# Reshaping a nanobody against a resolvase domain

Let's begin with a glutamate. It sits on a target helix, near a row of greasy strand residues, and our starting nanobody meets it with both a hydrogen bond and a salt bridge. The target is the N-terminal domain of a Lachnospiraceae resolvase.

Target: MEQKIFRMNNEQQVEGKETRVPKGQGVIFIKTRMSDNKIHDLVSEMKAVAEETNVDVVDVIVDEFASHDIDRDDISRLSEWMENSRVGIIFVKSITDITDDDEDLEKFIERAMYFDMIIVDFTNHVIIAPYVPEGDVE

Starting nanobody: QVQLVESGGGLVQPGGSLRLSCAASRSLDGSTVVGWYRQAPGKERESVASHFTERFIFYADSVKGRFTISRDNAKNTVYLQMNSLKPEDTAVYYCTTFNLLTYRQSWGQGTQVTVSS

Predicted structure:
């Protein structure tokens, strides 16, 4: 199932919030069993893309466990970044690195959108964001 | 607000080429991801190509090797060179931008590409 840019109409949820500071900070999340050298190469490439787009990478989470369970420690670490309001972008190798269970992945994405996170999928070049296109809804 | 205006669409025979242009109303900075999507009748809008940086450019499998996305920041313009066109490339093509720092997304009105004998 292909991921799409989700359209969210949360204007009432935004009302009363502080004006958001543009978030120029991101976190890299990778689930992999690659060698240390290959991991370094992948992380360096992801950091280079972040730097070239003016995003400061503040953490790199490499999950080397076999489990895809949504409640594993590396996902908890990622969730803390989402919830502390200090980052705005999650770079993943693939969105299925989060979990391979469709229902759990959907819930994770909904939670990420609640915290106004952008998810960038390096494999599929998909951006998932809590953004309403400019102009009226048709 | 950023306005995007696509041009360059039209009717072309199979095997032909077209170059789509997307003019932006203001500067596209380095935090702006640009892309081309298309929508055929009765189908969902699908990503065709995305340009994050010169090192990170994505193409859908169906167009890889035939289409090339590029951007000219001095002209605030995004291009899609489409070669070896096939009837299944027939769709409305949309230019889009997304700024990673401001979360602003823009879509053009679309330009029709029709590949038919």
């Amino acid at each position: 199932m292909e991921q799409k840019i989700f359209r969210m109409n949360n204007e009432q949820q935004v009302e009363g919030k502080e004006t958001r500071v543009p978030k120029g900070q991101g976190v890299i999340f990778i689930k992999t069993r690659m060698s240390d050298n290959k991991i370094h190469d992948l992380v360096s490439e992801m950091k280079a893309v972040a730097e070239e787009t003016n995003v400061d990478v503040v953490d790199v989470i490499v999950d080397e466990f076999a489990s895809h369970d949504i409640d594993r420690d590396d996902i908890s670490r990622l969730s803390e970044w989402m919830e502390n309001s200090r980052v705005g972008i999650i770079f993943v190798k693939s969105i299925t690195d989060i979990t391979d269970d469709d229902e759990d992945l959907e819930k994770f994405i909904e939670r990420a959108m609640y915290f106004d996170m952008i998810i960038v999928d390096f494999t599929n070049h998909v951006i998932i964001a809590p953004y309403v296109p400019e102009g009226d809804v048709e | 607000q950023v306005q995007l205006v696509e041009s360059g669409g039209g009717l072309v025979q199979p095997g032909g080429s077209l170059r789509l242009s997307c003019a932006a109303s203001r500067s596209l900075d380095g935090s702006t991801v640009v892309g081309w999507y298309r929508q055929a009748p009765g189908k969902e809008r699908e990503s065709v190509a995305s340009h994050f940086t010169e090192r990170f450019i994505f193409y859908a499998d169906s167009v890889k090797g035939r289409f090339t996305i590029s951007r000219d920041n001095a002209k605030n313009t995004v291009y899609l060179q489409m070669n070896s066109l096939k009837p299944e490339d027939t769709a409305v093509y949309y230019c889009t931008t997304f700024n990673l720092l401001t979360y602003r997304q823009s879509w053009g009105q679309g330009t029709q590409v029709t590949v038919s004998s």

Every structure and outcome you will meet is a prediction, and none rests on a binding measurement. Numbering runs sequentially along each chain, without an antibody scheme.

Our glutamate is target Glu52, and its partners are binder Thr53 and Arg55, in CDR2. Nearby, binder Phe56 lies against target Val49, Phe122 and His125, while CDR3 covers target Ile118. Each mutant is built on the running best and compared with it, and its substitutions carry forward only if it takes over.

## F58H

In CDR2, Phe58 rests against target His125. We make it histidine.

Predicted binding is about the same, so the starting design stays. His58 keeps the contact, suggesting that either ring serves here.

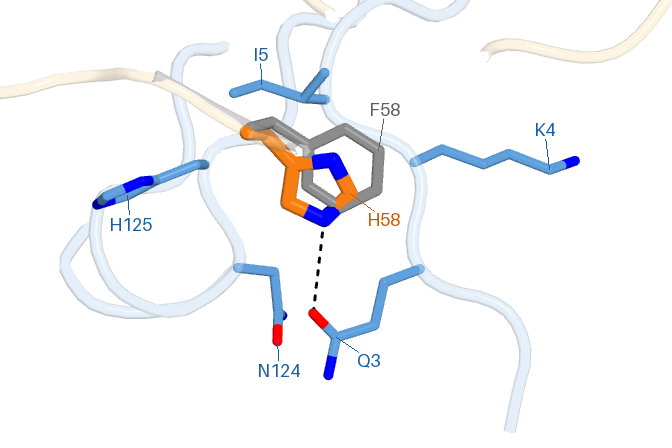
F58H near target His125, with the old binder laid onto the new pose; close-ups show old side chains in gray, new in orange and target residues in blue. These views use one predicted model apiece and draw its polar contacts as dashes; the description keeps to bonds found in a majority of the models.

## L101Y

Leu101, in CDR3, only grazes target Pro22 to Gly24, Asn54 and Val55. Suppose it becomes tyrosine.

We get a far poorer predicted binder, with no reliable placement on the target. Perhaps this edge of the site has no room for a large ring.

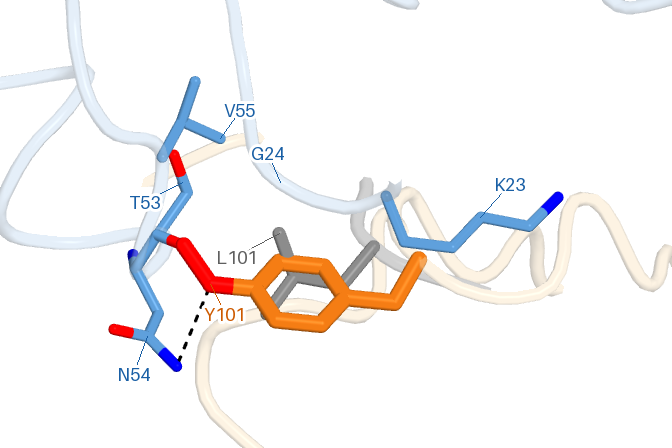
L101Y beside target Lys23, Gly24 and Asn54.

## T53R and Y103M

Binder Thr53, which hydrogen-bonds to target Glu52, becomes arginine. In CDR3, Tyr103 becomes methionine; it touches target Asp116 and Ile118 and hydrogen-bonds to the backbone of Gly88 and Asp116.

This mutant is a much poorer predicted binder, and its pose is uncertain. Methionine cannot replace the tyrosine's hydroxyl, and arginine may crowd the helix. Either could be responsible.

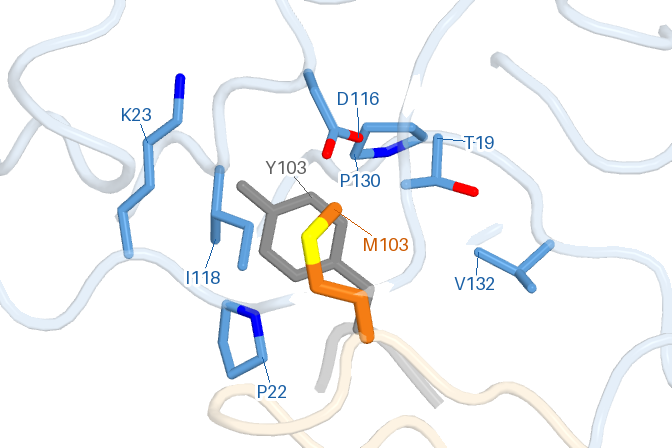
Y103M among target Pro22, Asp116 and Ile118.

## Q105L

Further along CDR3, Gln105 leans on target Ile5. We swap it for leucine.

The result is a better predicted binder and our new running best. Leu105 nestles against target Phe6 and Tyr131, and binder Tyr103 gains a backbone-to-backbone hydrogen bond with target Val132. A nonpolar side chain probably suits those aromatic rings, helping CDR3 settle along the target's C-terminal loop.

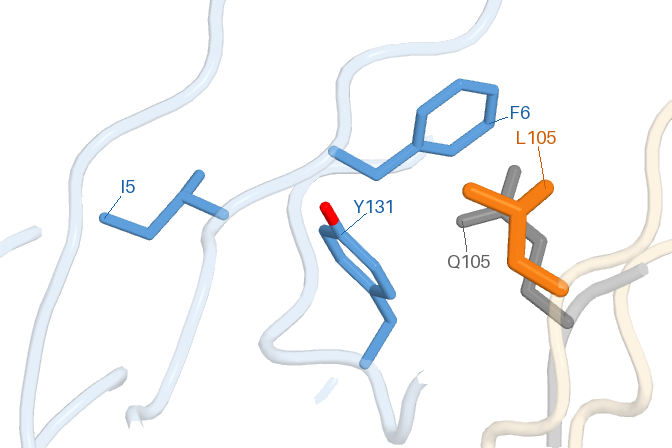
Q105L with target Ile5, Phe6 and Tyr131.

## V33L and S50V

Val33 in CDR1 contacts target Ile127 and becomes leucine. Ser50 in CDR2, just brushing target Met8, becomes valine.

Together they make a poorer predicted binder. Val50 reaches target Ile5, but the pose moves, Leu33 hardly meets Ile127, and binder Arg55 loses its salt bridge to target Glu45. The added bulk may unseat the nanobody, though we cannot say which substitution does it.

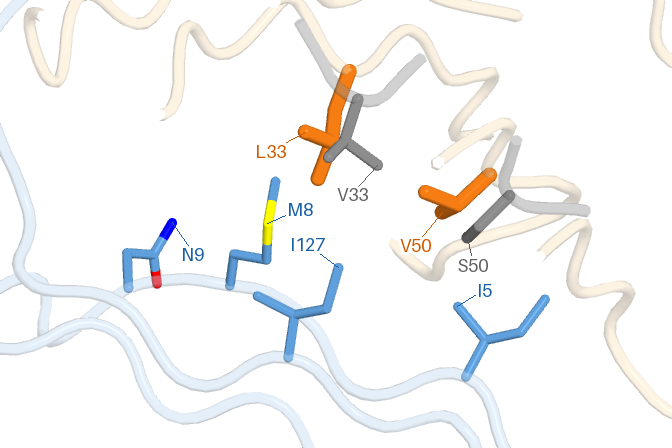
V33L and S50V near target Ile5, Met8 and Ile127.

## V34L and S50K

Now Ser50, with its faint touch on target Met8, becomes lysine. CDR1's Val34, which has no lasting target contact, becomes leucine.

As a predicted binder, this one is roughly level with the running best, which stays. Leu34 still lacks a partner. Lys50 hydrogen-bonds to the backbone of target His125, but the backbone bond to target Val132 goes, so gains and losses may cancel.

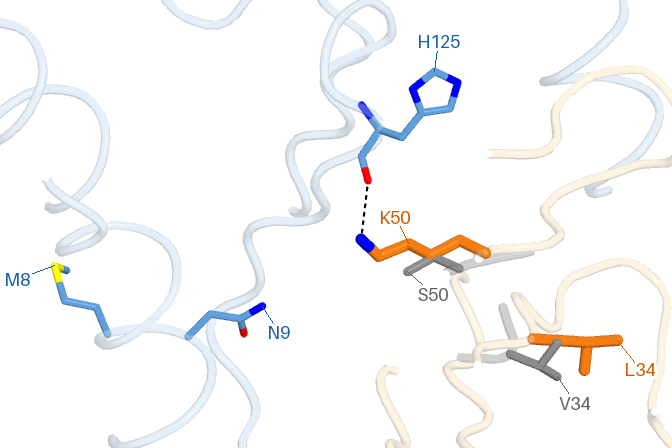
S50K and V34L, with target Met8, Asn9 and His125.

## T53S and Y103R

Binder Thr53, bonded to target Glu52, shrinks to serine. Tyr103 becomes arginine; it currently touches target Pro22, Asp116, Ile118 and Pro130 and bonds to the backbone of Gly88, Asp116 and Val132.

Here is a better predicted binder, and both substitutions enter the running best. Ser53 preserves the bond to Glu52. Arg103 keeps the backbone bonds and adds a salt bridge to Asp116. That charge pairing is a tempting explanation, but the serine may contribute too.

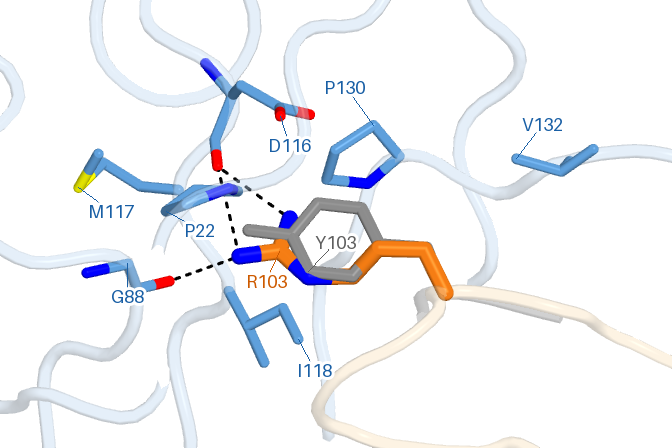
Y103R with target Gly88, Asp116 and Val132.

## F98G and L105T

In CDR3, Phe98 covers target Ile118, Ala129 and Tyr131, while Leu105 meets target Phe6 and Tyr131. They become glycine and threonine.

A far poorer predicted binder emerges. In a shifted pose, Gly98 only skims target Phe6, Thr105 moves to target Met8, and the backbone bond to Val132 disappears. The likely cost is lost hydrophobic burial.

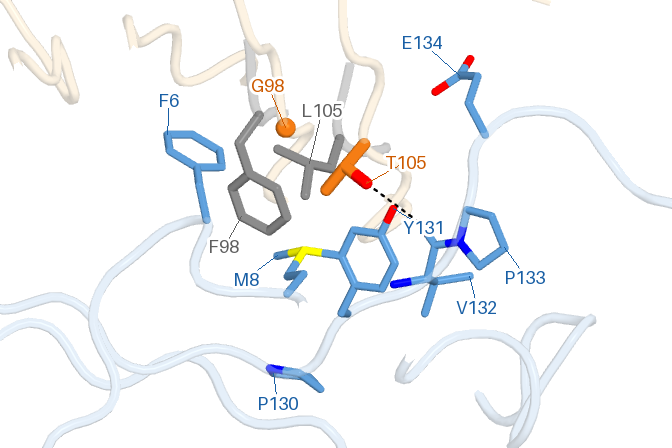
F98G and L105T near target Phe6, Met8 and Tyr131.

## F52W and R103E

CDR2's Phe52, against target Thr53, Val120 and Ile127, grows to tryptophan. Arg103, salt-bridged to target Asp116, becomes glutamate.

This pair gives a poorer predicted binder. Trp52 retains Val120 and Ile127, but Glu103 gives up the backbone bonds and brings negative charge close to Asp116. Repulsion is plausible, although the larger ring could share the blame.

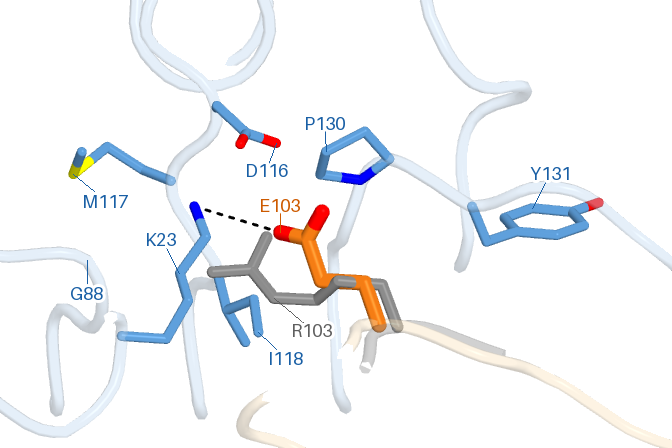
R103E beside target Asp116 and Ile118.

## G30K and L100P

Gly30 in CDR1, lightly touching target Glu52 to Asn54, becomes lysine. Leu100 in CDR3, against target Thr53 and Ile118, becomes proline.

The mutant is a much poorer predicted binder. Lys30 meets target Thr53 and Pro100 meets target Ile89, but the pose changes and binder Ser31 loses its hydrogen bonds. Replacing glycine and introducing proline both restrict the backbone, which may distort these loops.

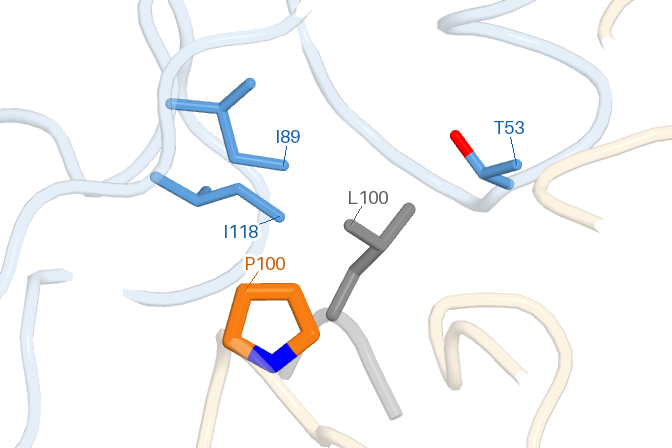
L100P with target Thr53, Ile89 and Ile118.

## R103T and L105G

We take Arg103, paired with target Asp116, to threonine, and Leu105, against target Phe6 and Tyr131, to glycine.

What comes back is a far poorer predicted binder. The nanobody shifts, Thr103 hydrogen-bonds to target Arg20 instead, and Gly105 holds nothing steadily. CDR3 seems to have lost both a polar and a greasy anchor.

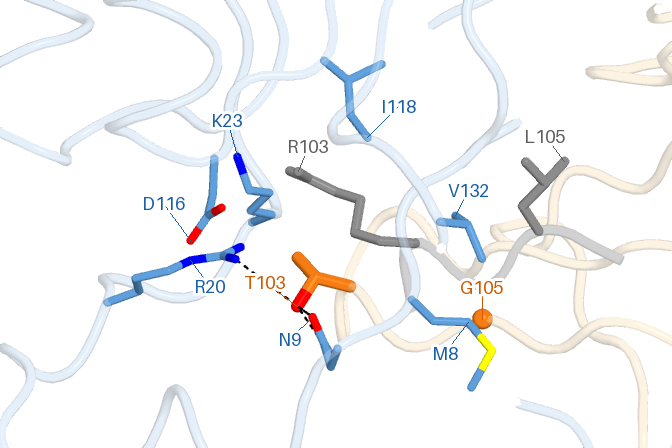
R103T and L105G, with target Arg20, Asp116 and Val132.

## F58L and L105E

Phe58, on target His125, becomes leucine. Leu105, on target Phe6 and Tyr131, becomes glutamate.

We have a poorer predicted binder, again in an altered pose. Leu58 keeps His125 and adds target Ile127, whereas Glu105 merely grazes target Val132. Putting a charge by those aromatic rings looks the likelier problem.

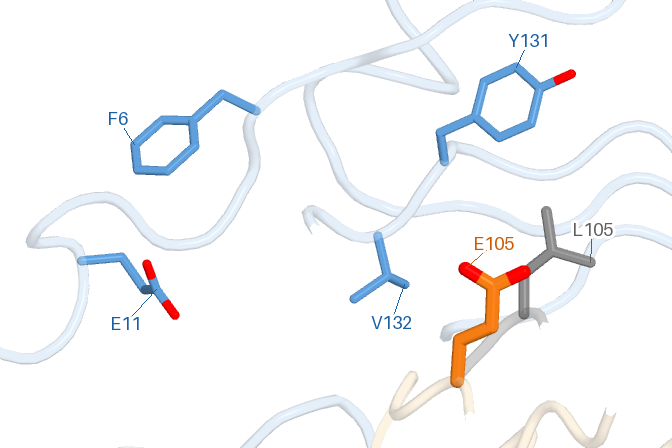
L105E near target Phe6, Tyr131 and Val132.

## R103E and L105V

Arg103, the partner of target Asp116, becomes glutamate, while Leu105, beside target Phe6 and Tyr131, shortens to valine.

That yields a much poorer predicted binder. The pose moves, and Glu103 finds a salt bridge to target Lys23 but remains near Asp116. Val105 makes no stable contact, hinting that this position needs reach as well as greasiness.

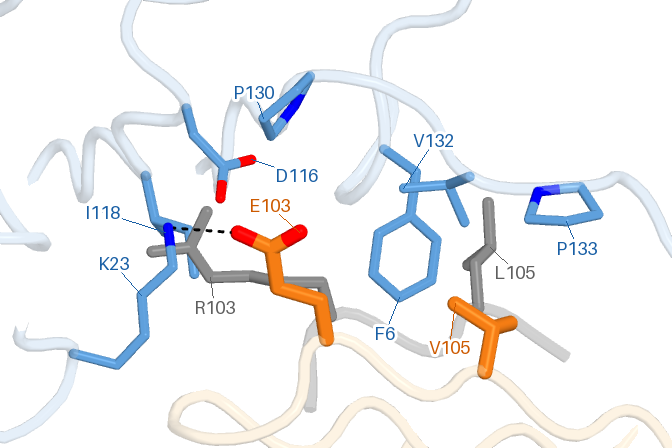
R103E and L105V, with target Phe6, Lys23 and Asp116.

## F98H and S106N

Phe98, over target Ile118, Ala129 and Tyr131, becomes histidine. Ser106 in CDR3, scarcely touching target Glu134, becomes asparagine.

This is a far poorer predicted binder. After a shift, His98 retains only Ile118, Asn106 has no regular partner, and the backbone bond to Val132 is gone. A smaller, more polar ring may cover this patch badly, though Asn106 could matter too.

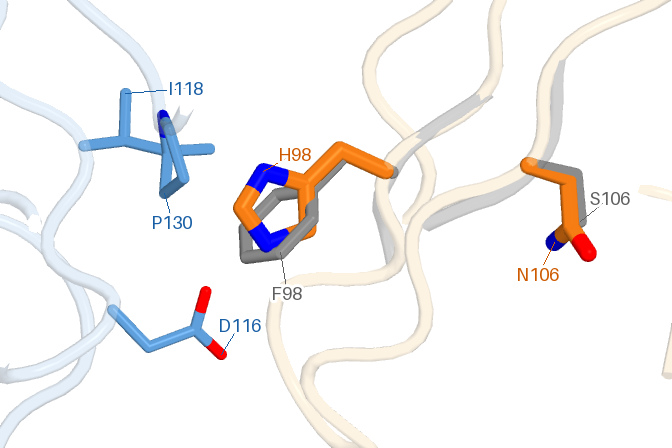
F98H and S106N near target Asp116, Ile118 and Pro130, with the old binder laid onto the new pose.

## V33Y and F52L

Val33, on target Ile127, becomes tyrosine. Phe52, on target Thr53, Val120 and Ile127, becomes leucine.

The combination is a better predicted binder and takes over as the running best. Tyr33 keeps Ile127 and extends to target Phe6 and Met8, while Leu52 holds just Thr53. Both old residues shared Ile127, so shrinking one may make room for enlarging the other.

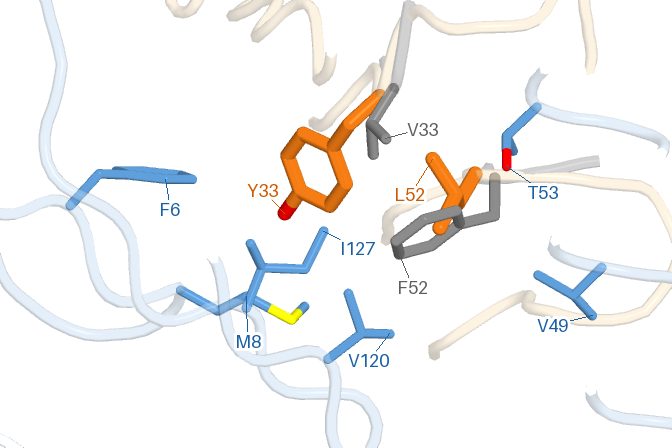
V33Y and F52L with target Phe6, Met8, Thr53 and Ile127.

## S31I and R104H

Ser31 in CDR1 hydrogen-bonds to target Asn54 and the backbone of target Thr53; it becomes isoleucine. Arg104 in CDR3, only brushing target Val132, becomes histidine.

They produce a much poorer predicted binder. Neither new residue keeps a target contact, and in the shifted pose binder Arg55 leaves target Ala48 and Val49. Losing the serine hydroxyl probably loosens the hold on the helix.

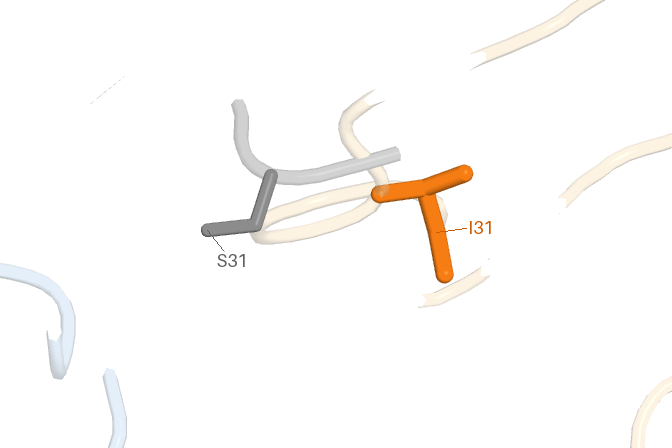
S31I, with the old binder laid onto the new pose and no target residue close enough to draw.

## Y33L and L101G

Tyr33, spanning target Phe6, Met8 and Ile127, becomes leucine. Leu101, grazing target Lys23, Gly24 and Asn54, becomes glycine.

We obtain a better predicted binder and a new running best. The pose shifts, Leu33 lies against target Ile118 and Ile127, and Gly101 stays peripheral. Framework Tyr37 and Arg45 gain target Val132 and Tyr131, and binder Ile57's backbone bonds to target His125.

Glycine may let the nanobody settle differently, consistent with the crowding we suspected for Tyr101. Leu33 appeared earlier in a poorer predicted binder, so its value may depend on its neighbors.

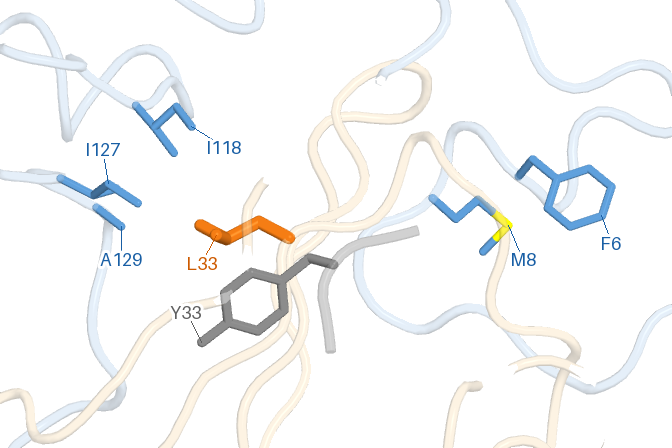
Y33L with target Phe6, Ile118 and Ile127.

## What this target wants

That mutant is the overall best, a far better predicted binder than the start, with a confidently modelled interface. It carries V33L, F52L, T53S, L101G, Y103R and Q105L.

Final nanobody: QVQLVESGGGLVQPGGSLRLSCAASRSLDGSTLVGWYRQAPGKERESVASHLSERFIFYADSVKGRFTISRDNAKNTVYLQMNSLKPEDTAVYYCTTFNLGTRRLSWGQGTQVTVSS

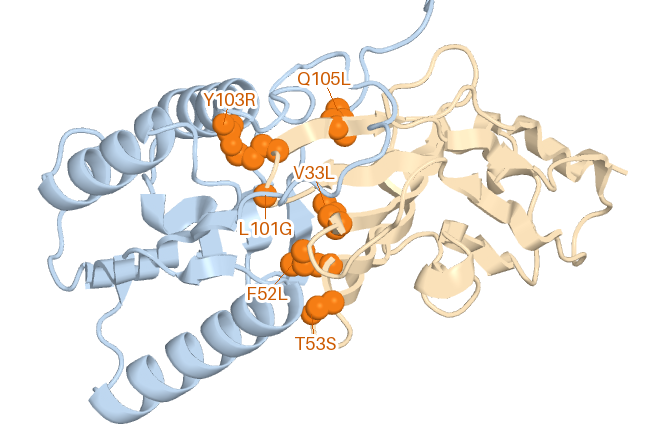
The final complex, with the target pale blue, the binder pale orange and side chains differing from the start as orange spheres.

The predictions favor a hydrophobic center, with binder Leu33, Leu52, Phe56, Phe98 and Leu100 covering target Ile118, Val120 and Ile127. They also favor leucine at binder position 105, against target Tyr131, the only gain traced to a single substitution.

Around that center, they favor polar partners. Binder Ser31 bonds to the backbone of target Thr53, and binder Ser53 and Arg55 hold our glutamate, although Arg55 was never varied. Binder Arg103 ends up against target Asp116, bonding to the backbone of target Ser85 and Phe115.

Remembering that most substitutions came in pairs, the predictions argue against a large ring at binder position 101, an acid at 103, proline at 100, and small or polar residues at 98 and 105. They favor covering the greasy strands, keeping the hydrogen bonds at the rim, and leaving the loops room to settle.